# Designing a minibinder against a DUF600 family protein from Massilia

A tyrosine on a β-strand is the landmark of this site on the target, a DUF600 family protein from Massilia. Tyrosine offers both a broad aromatic face and a hydrogen-bonding hydroxyl, and the strands, helices and loops around it likewise mix nonpolar and polar groups.

The target sequence is: MMGIVELQKEIALELAYLMTTAWDRIELLYENSIVDGDRRVVYKAFYFETDAKHQFGLSGECHTLLYELSEGQPDNGVEKWTWLKFMMDAGGTYAFEFKYGTPPLLERELELAKKIPPQRLIECKRSIYPTFHC

The starting binder, 74 residues long, is: MRRPFRPETLDLRIELPDGTTIDLTVTIMSRDDRTFVEYVAGDLPVARVAENREPDAGEVARVAVATHLSARAR

Computed backbone of the complex, before any changes:
Amino acid sequence: MMGIVELQKEIALELAYLMTTAWDRIELLYENSIVDGDRRVVYKAFYFETDAKHQFGLSGECHTLLYELSEGQPDNGVEKWTWLKFMMDAGGTYAFEFKYGTPPLLERELELAKKIPPQRLIECKRSIYPTFHC
Amino acid sequence: MRRPFRPETLDLRIELPDGTTIDLTVTIMSRDDRTFVEYVAGDLPVARVAENREPDAGEVARVAVATHLSARAR
């Protein structure tokens, strides 16, 4: 079982591992809360190169580590965070800033989800091969 | 380290009541103990944890549309 500090380090390492180019800074906004019995995650992840901002998607391993960080919060009367901000520089210094209350991106998504208009699925194509490796 | 996730891609074309057509790409990342379904709408990736099964295509489409409309509303 991985402690919370080690888990944070593993998240930072996984985020750095995802980078395929030079970068100056990585930023992550990660929201994770339970809505109507379902876990909902909304996030934005960016890396910066000479102030150019690039969005990227998390790996399944990174999702797992962040999920474990959320689930590992003590159930001992301490308020549980619902969203976080992460930053890491190229020197490997990183920080997590934990936030509380209603996650703003997720709140907005939930409002729209309850009012989804009727729709028709025209086409669904599925690929079982990875888009980027194998 | 843990076993690699198995990524799968769904490419969806969805028609809304106003005649608008939405093209979305949904990534499903699964491993024996956990499945993540990620929807990308504009600049807002959204993921859900599906711990016991993949959602069906209709459920995925409805969630993907909700995510898309949420991103457009900003």

All structures and binding outcomes here are computed, and none is measured. Each trial applies changes to the best binder so far, called the reference. The first reference is the starting design, which the model cannot place on the target with confidence.

Trial 1. According to the structural model, Pro45Ser + Arg62Ala + Ser70Val increases binding, and a defined complex appears. Ser45, on the binder's fourth strand, rests against target Tyr43 and forms a backbone hydrogen bond with it. On the binder's helix, Val70 meets target Leu112 and Ala62 grazes target Gln119. Proline lacks an amide hydrogen, so its removal plausibly helps the strands pair, although the three changes share the credit. This variant becomes the reference.

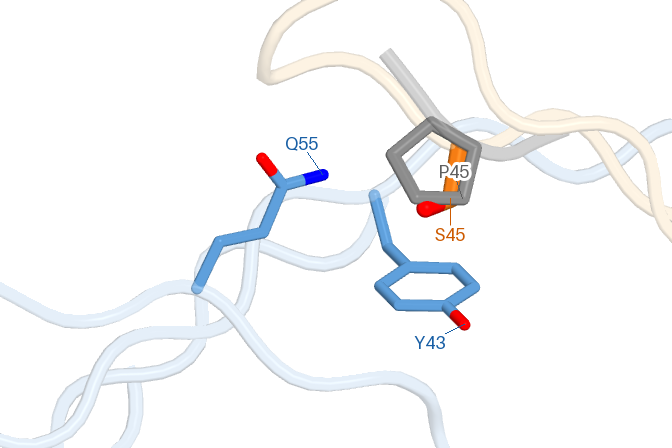
Pro45Ser is shown with the old side chain in gray, the new one in orange, and target Tyr43 and Gln55 in blue. In every panel, a dashed line is a polar contact in that particular model; only those that persist from model to model count as bonds in the text.

Trial 2. If Asp43Met + Val49Ile + Glu59Asp is applied, binding is predicted to fall sharply. In the reference, the binder's loop residue Asp43 lies against target Phe46 and forms a salt bridge with target Lys44. Binder Val49 only brushes target Arg39, and binder Glu59 has no regular partner. The variant cannot be placed reliably, and the lost charge at position 43 is the likeliest suspect.

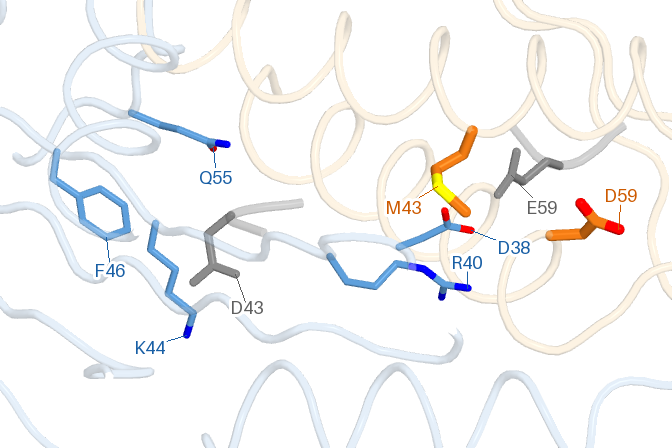
Asp43Met and Glu59Asp are overlaid on the reference pose, with target Asp38, Arg40, Lys44, Phe46 and Gln55.

Trial 3. Ser45Pro + Glu51Lys versus the reference gives the predicted advantage to the reference, and the binding mode becomes uncertain again. Both changes lie on the binder's fourth strand. Since Glu51 only skims target Tyr67, the simpler inference is that proline disrupts the pairing with target Tyr43, though the charge reversal may contribute.

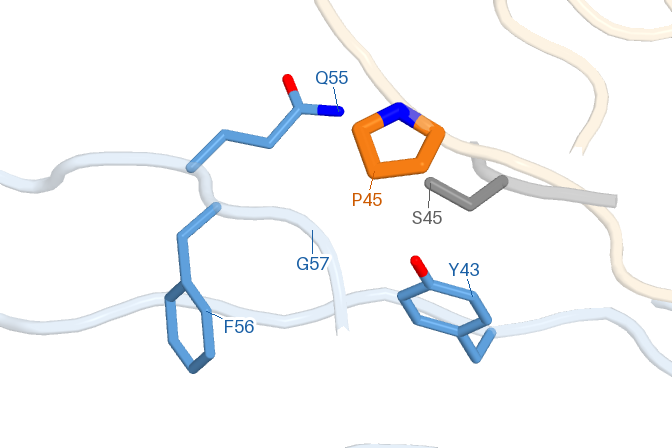
Ser45Pro is overlaid on the reference pose, with target Tyr43, Gln55, Phe56 and Gly57.

Trial 4. In the model, Phe5His leaves binding about the same. The phenylalanine, in a binder loop, covers target Gly60 and Glu61, whereas the more polar histidine scarcely reaches Gly60. New contacts may compensate: binder Met29 meets target His63, and binder Glu51 settles against target Tyr67. The change is not kept.

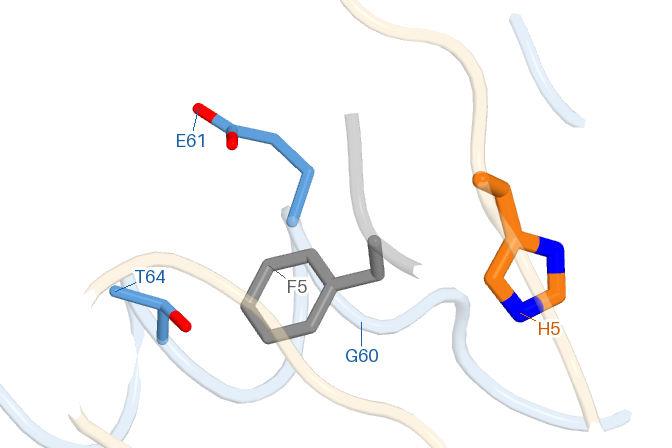
Phe5His is shown with target Gly60, Glu61 and Thr64.

Trial 5. With Ala62Val applied, binding is expected to stay flat. Alanine on the binder's helix makes glancing contact with target Gln119, and valine adds only an equally faint touch on target Ile116. The extra carbons probably bury too little surface to matter, and the reference stands.

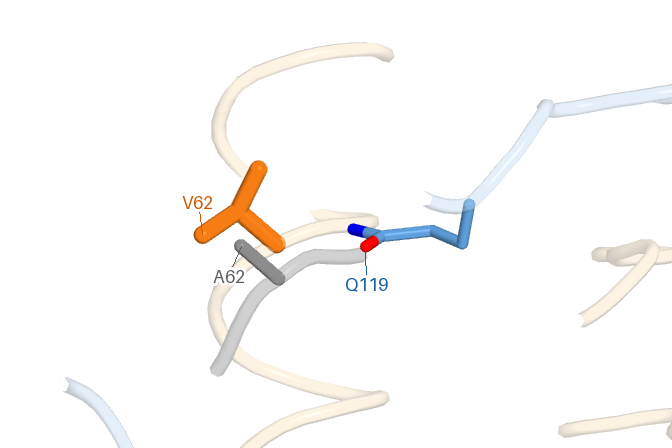
Ala62Val is shown with target Gln119.

Trial 6. Between Gly42Asn and the reference, the prediction favors the reference. Binder Gly42 sits in a loop and hydrogen-bonds through its backbone to target Gln55, while the asparagine variant has no dependable placement. Glycine readily adopts backbone angles that strain most residues, so this loop may need its freedom.

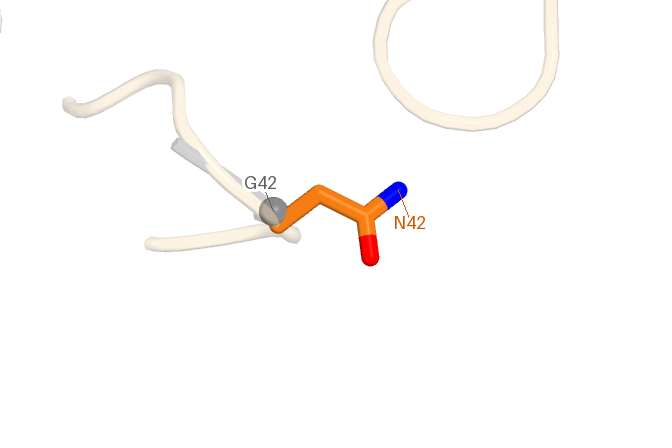
Gly42Asn is shown with no target residue near enough to draw.

Trial 7. According to the model, Asp11Glu + Arg34Leu + Asp43Tyr greatly decreases binding, leaving no trustworthy complex. Each original residue has a role: Asp11 on the binder's first strand pairs its backbone with target Lys125, Arg34 on the third leans on target Tyr67, and Asp43 bridges to target Lys44. Losing Asp43 echoes trial 2, but the effects cannot be separated here.

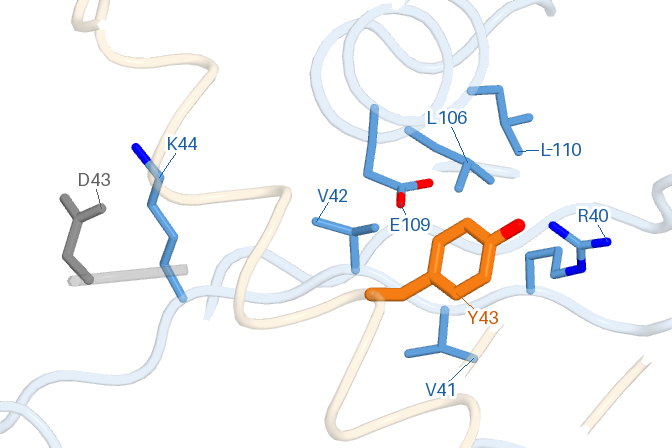
Asp43Tyr is overlaid on the reference pose, with target residues including Val42, Lys44 and Glu109.

Trial 8. If Asp43Gln is applied alone, predicted binding drops steeply, and the model again fails to settle on a complex. Glutamine is polar, but it is longer than aspartate and cannot form the salt bridge with target Lys44. This isolates the position and suggests that losing a short, negative side chain could also account for trials 2 and 7.

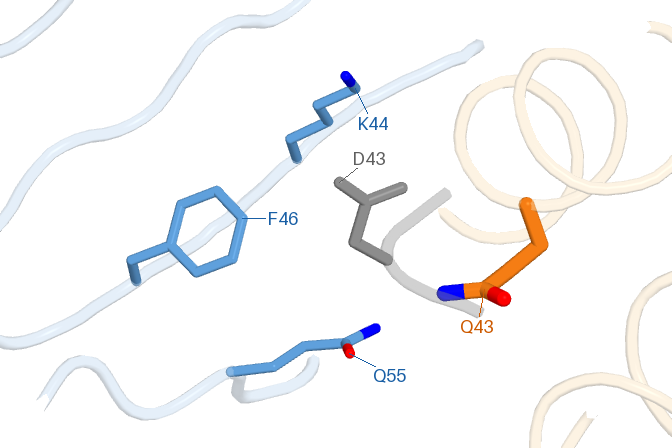
Asp43Gln is overlaid on the reference pose, with target Lys44, Phe46 and Gln55.

Trial 9. Arg2Trp + Phe36Leu + Val65Thr against the reference leaves the computed advantage with the reference. Beforehand, binder Arg2 has no stable contact, Phe36 on the binder's third strand lies against target His63, and Val65 on its helix meets target Gln119. Weaker nonpolar packing is a possible cause, but the variant's position is too uncertain to tell.

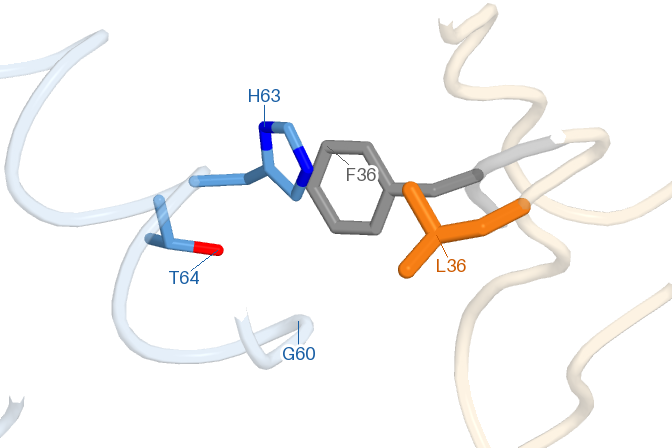
Phe36Leu is shown with target Gly60, His63 and Thr64.

Trial 10. The model indicates that Pro7Thr greatly increases binding. Proline on the binder's first strand rests on target Pro130, whereas threonine makes a backbone hydrogen bond with target Tyr129. Binder Arg2 also gains salt bridges with target Glu14 and Glu61. As in trial 1, replacing proline seems to free a strand for pairing, and here it may also reposition the binder's N-terminus. The variant becomes the reference.

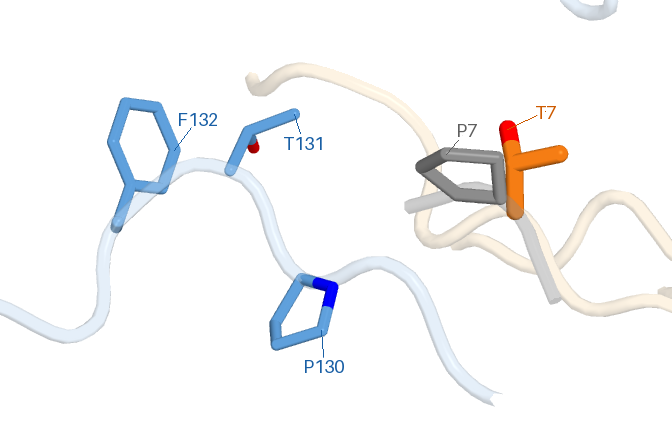
Pro7Thr is shown with target Pro130, Thr131 and Phe132.

Trial 11. If Leu16Phe + Phe36Leu + Ser45Ala is applied, binding is expected to go down. Little suffers locally: Phe16 on the binder's first strand meets target Gln119 more fully, binder Ala45 still pairs with target Tyr43, and binder Leu36 keeps target His63 while losing Thr64. The cost may lie elsewhere, since binder Arg31 and Asp43 lose their salt bridges to target Glu61 and Lys44, and binder Gly42 loses its hydrogen bond to target Gln55.

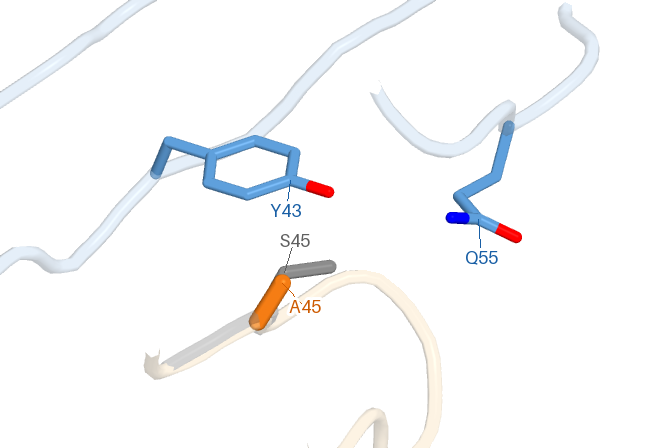
Ser45Ala is shown with target Tyr43 and Gln55.

Trial 12. Pro17Ser + Val70Pro versus the reference goes to the reference in predicted binding. In a binder loop, Ser17 gains a backbone hydrogen bond with target Pro118 but gives up target Pro117. Binder Pro70 loses valine's contacts with target Glu109 and Leu112, perhaps because proline distorts the helix. Binder Val49 also stops pairing with target Arg39. A new salt bridge from binder Glu59 to target Arg40 apparently cannot make up the difference.

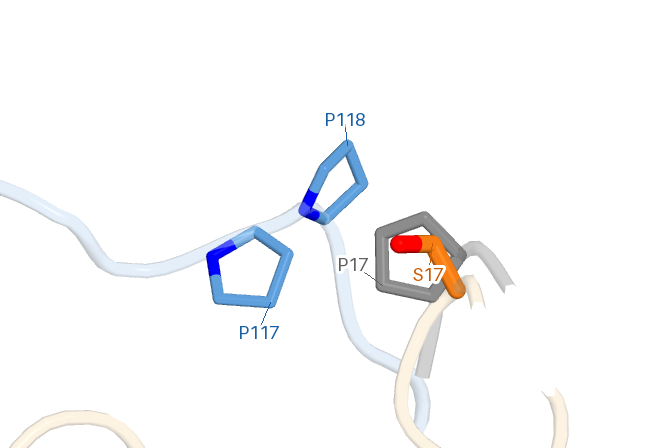
Pro17Ser is shown with target Pro117 and Pro118.

Trial 13. As modelled, Glu15Asp + Ile28Asp + Phe36Thr leaves binding essentially unaffected. On the binder's first strand, the shorter Asp15 loses the backbone bond and salt bridge to target Arg120, along with contact with target Ile122. Binder Asp28 drops a faint touch on target Arg126, and binder Thr36 holds target His63 but not Thr64. The contacts do not explain why these losses cost so little. The reference stays.

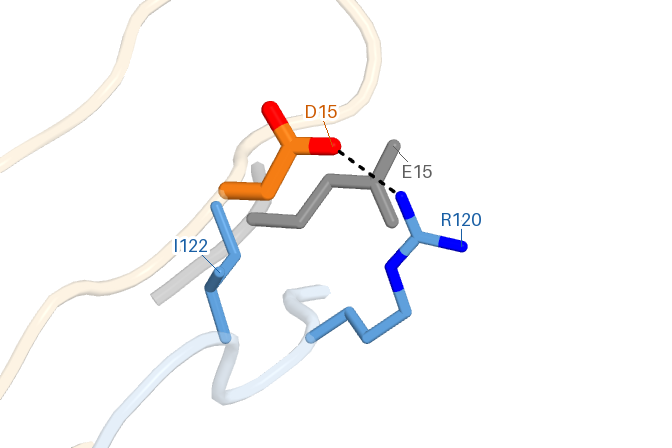
Glu15Asp is shown with target Arg120 and Ile122.

Trial 14. With Arg34Asn applied, binding is predicted to decline. The long arginine reaches from the binder's third strand to target Tyr67, while asparagine finds no lasting partner. Binder Val49 also loses that tyrosine, and binder Phe36 loses target Thr64. Arginine's reach therefore seems to support several contacts along this target helix.

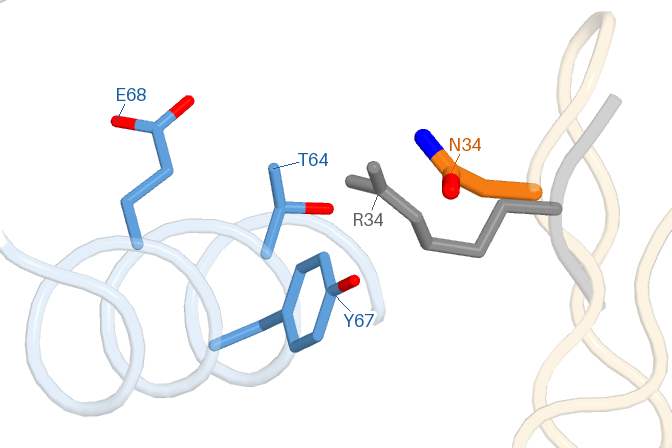
Arg34Asn is shown with target Thr64, Tyr67 and Glu68.

Trial 15. Set against the reference, Phe5His + Arg31Ile + Val46Ile comes out behind in predicted binding. Binder His5 leaves target Gly60 and Glu61, while binder Ile46 retains target Val42 and Glu109. Ile31, on the binder's second strand, touches target Gly60 but cannot keep arginine's salt bridge to target Glu61, and binder Arg2 loses its bridge there too. Since Phe5His alone is neutral on an earlier reference, the lost charge pairs are the more plausible cause.

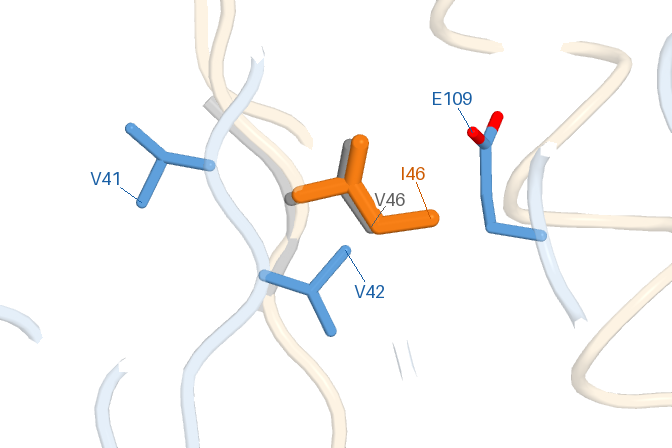
Val46Ile is shown with target Val41, Val42 and Glu109.

Trial 16. According to the structural model, Ala47Val increases binding. This residue on the binder's fourth strand keeps its backbone bond and packing with target Val41 and now also reaches target Tyr43 and His63. Branched valine suits a strand and probably fills space that alanine leaves empty. Although binder Arg2 loses its salt bridge to target Glu61, the variant becomes the reference.

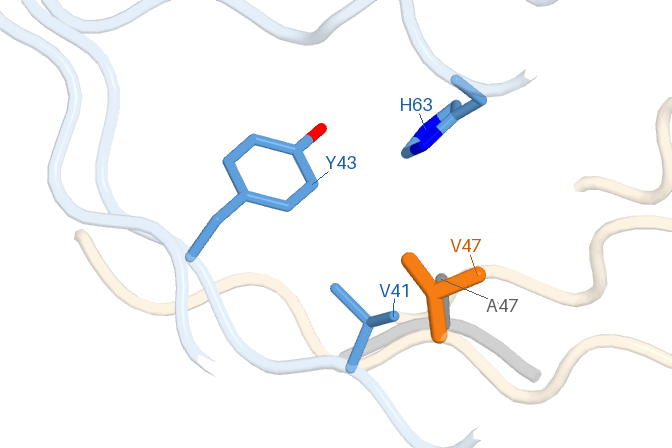
Ala47Val is shown with target Val41, Tyr43 and His63.

Trial 17. If Leu10Phe + Ala73Leu is applied, binding is expected to rise. Phe10, on the binder's first strand, offers a broader surface to the same target residues, Cys124 and Arg126. Leu73, near the binder's C-terminus, lies against target Arg108, which alanine hardly reaches. Either may help by covering the nonpolar part of an arginine. Among other shifts, binder Arg48 gains a salt bridge with target Glu109, while binder Thr7 loses its bond to target Tyr129. Both changes are carried forward.

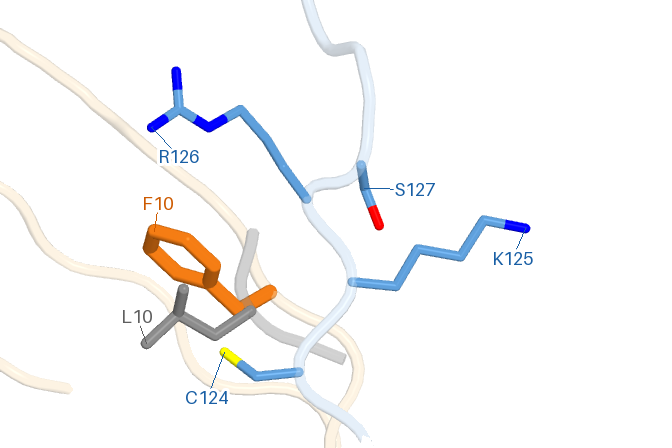
Leu10Phe is shown with target Cys124, Lys125, Arg126 and Ser127.

Trial 18. Arg2Phe versus the reference gives the modelled advantage to the reference. Arginine in the binder's N-terminal loop lies against target Glu61, whereas phenylalanine makes no consistent contact. Salt bridges from binder Arg34 to target Glu68 and from binder Arg53 to target Asp38 also disappear. A positive side chain likely suits this acidic patch better than an aromatic ring.

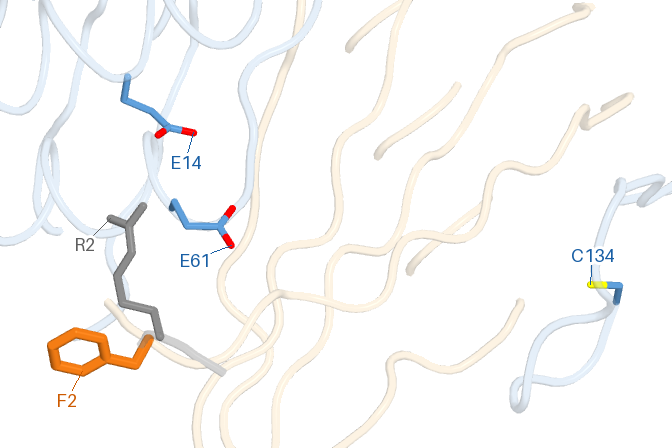
Arg2Phe is shown with target Glu14, Glu61 and Cys134.

Trial 19. In the model, Leu44Gln decreases binding. Glutamine on the binder's fourth strand retains leucine's contacts with target Val42 and Lys44 and adds a hydrogen bond to target Glu109. However, binder Arg48 loses its salt bridge to that glutamate, and binder Met29 and Asp43 part from target His63 and Gln55, respectively. The new bond may not repay these losses and the cost of taking a polar amide out of water.

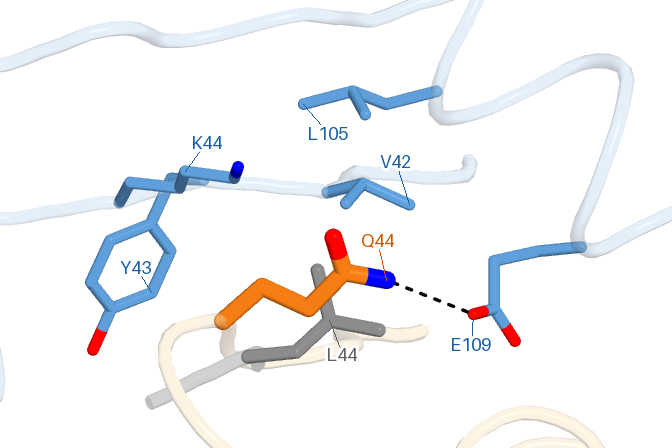
Leu44Gln is shown with target Val42, Tyr43, Lys44, Leu105 and Glu109.

The best design overall comes from trial 17 and is predicted to bind far better than the start, with a confidently modelled interface. It carries Pro7Thr + Leu10Phe + Pro45Ser + Ala47Val + Arg62Ala + Ser70Val + Ala73Leu.

Its sequence is: MRRPFRTETFDLRIELPDGTTIDLTVTIMSRDDRTFVEYVAGDLSVVRVAENREPDAGEVAAVAVATHLVARLR

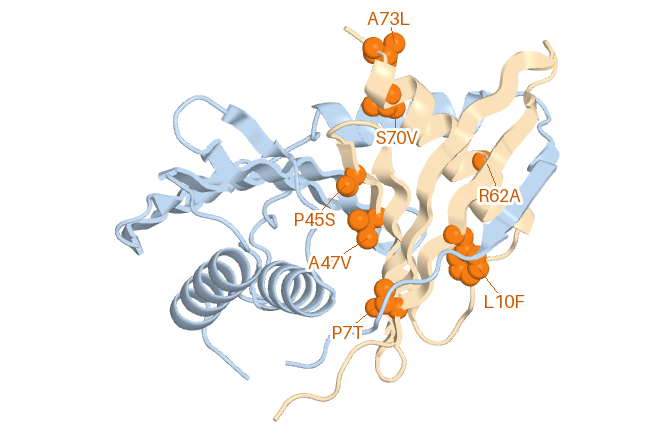
The whole final complex is shown with the target in pale blue, the binder in pale orange, and side chains that differ from the start as orange spheres.

For this target, the predictions favor a binder that pairs along two strand edges. Binder positions 45, 47 and 49 bond through their backbones to target Tyr43, Val41 and Arg39, while binder positions 9, 11, 13 and 15 follow the target from Ser127 to Arg120. These strands fare better with threonine at 7 and serine at 45 than with proline.

Around the strands, the predictions favor nonpolar side chains where they can reach the target: valine at binder position 47 and leucine at 44. Binder Phe10, Val70 and Leu73 fit that pattern, although none is tested alone. The clearest charge preference is for aspartate at binder position 43, beside target Lys44, even though the final model shows packing there without the salt bridge. Glycine is preferred at binder position 42, and arginine at 2 and 34, and possibly 31, facing the acidic target helix that carries Glu61 and Glu68.

The predictions argue against proline in the pairing strands or the contacting helix, against neutralizing those charged positions, and against trading binder Leu44 for a polar residue merely to gain a hydrogen bond.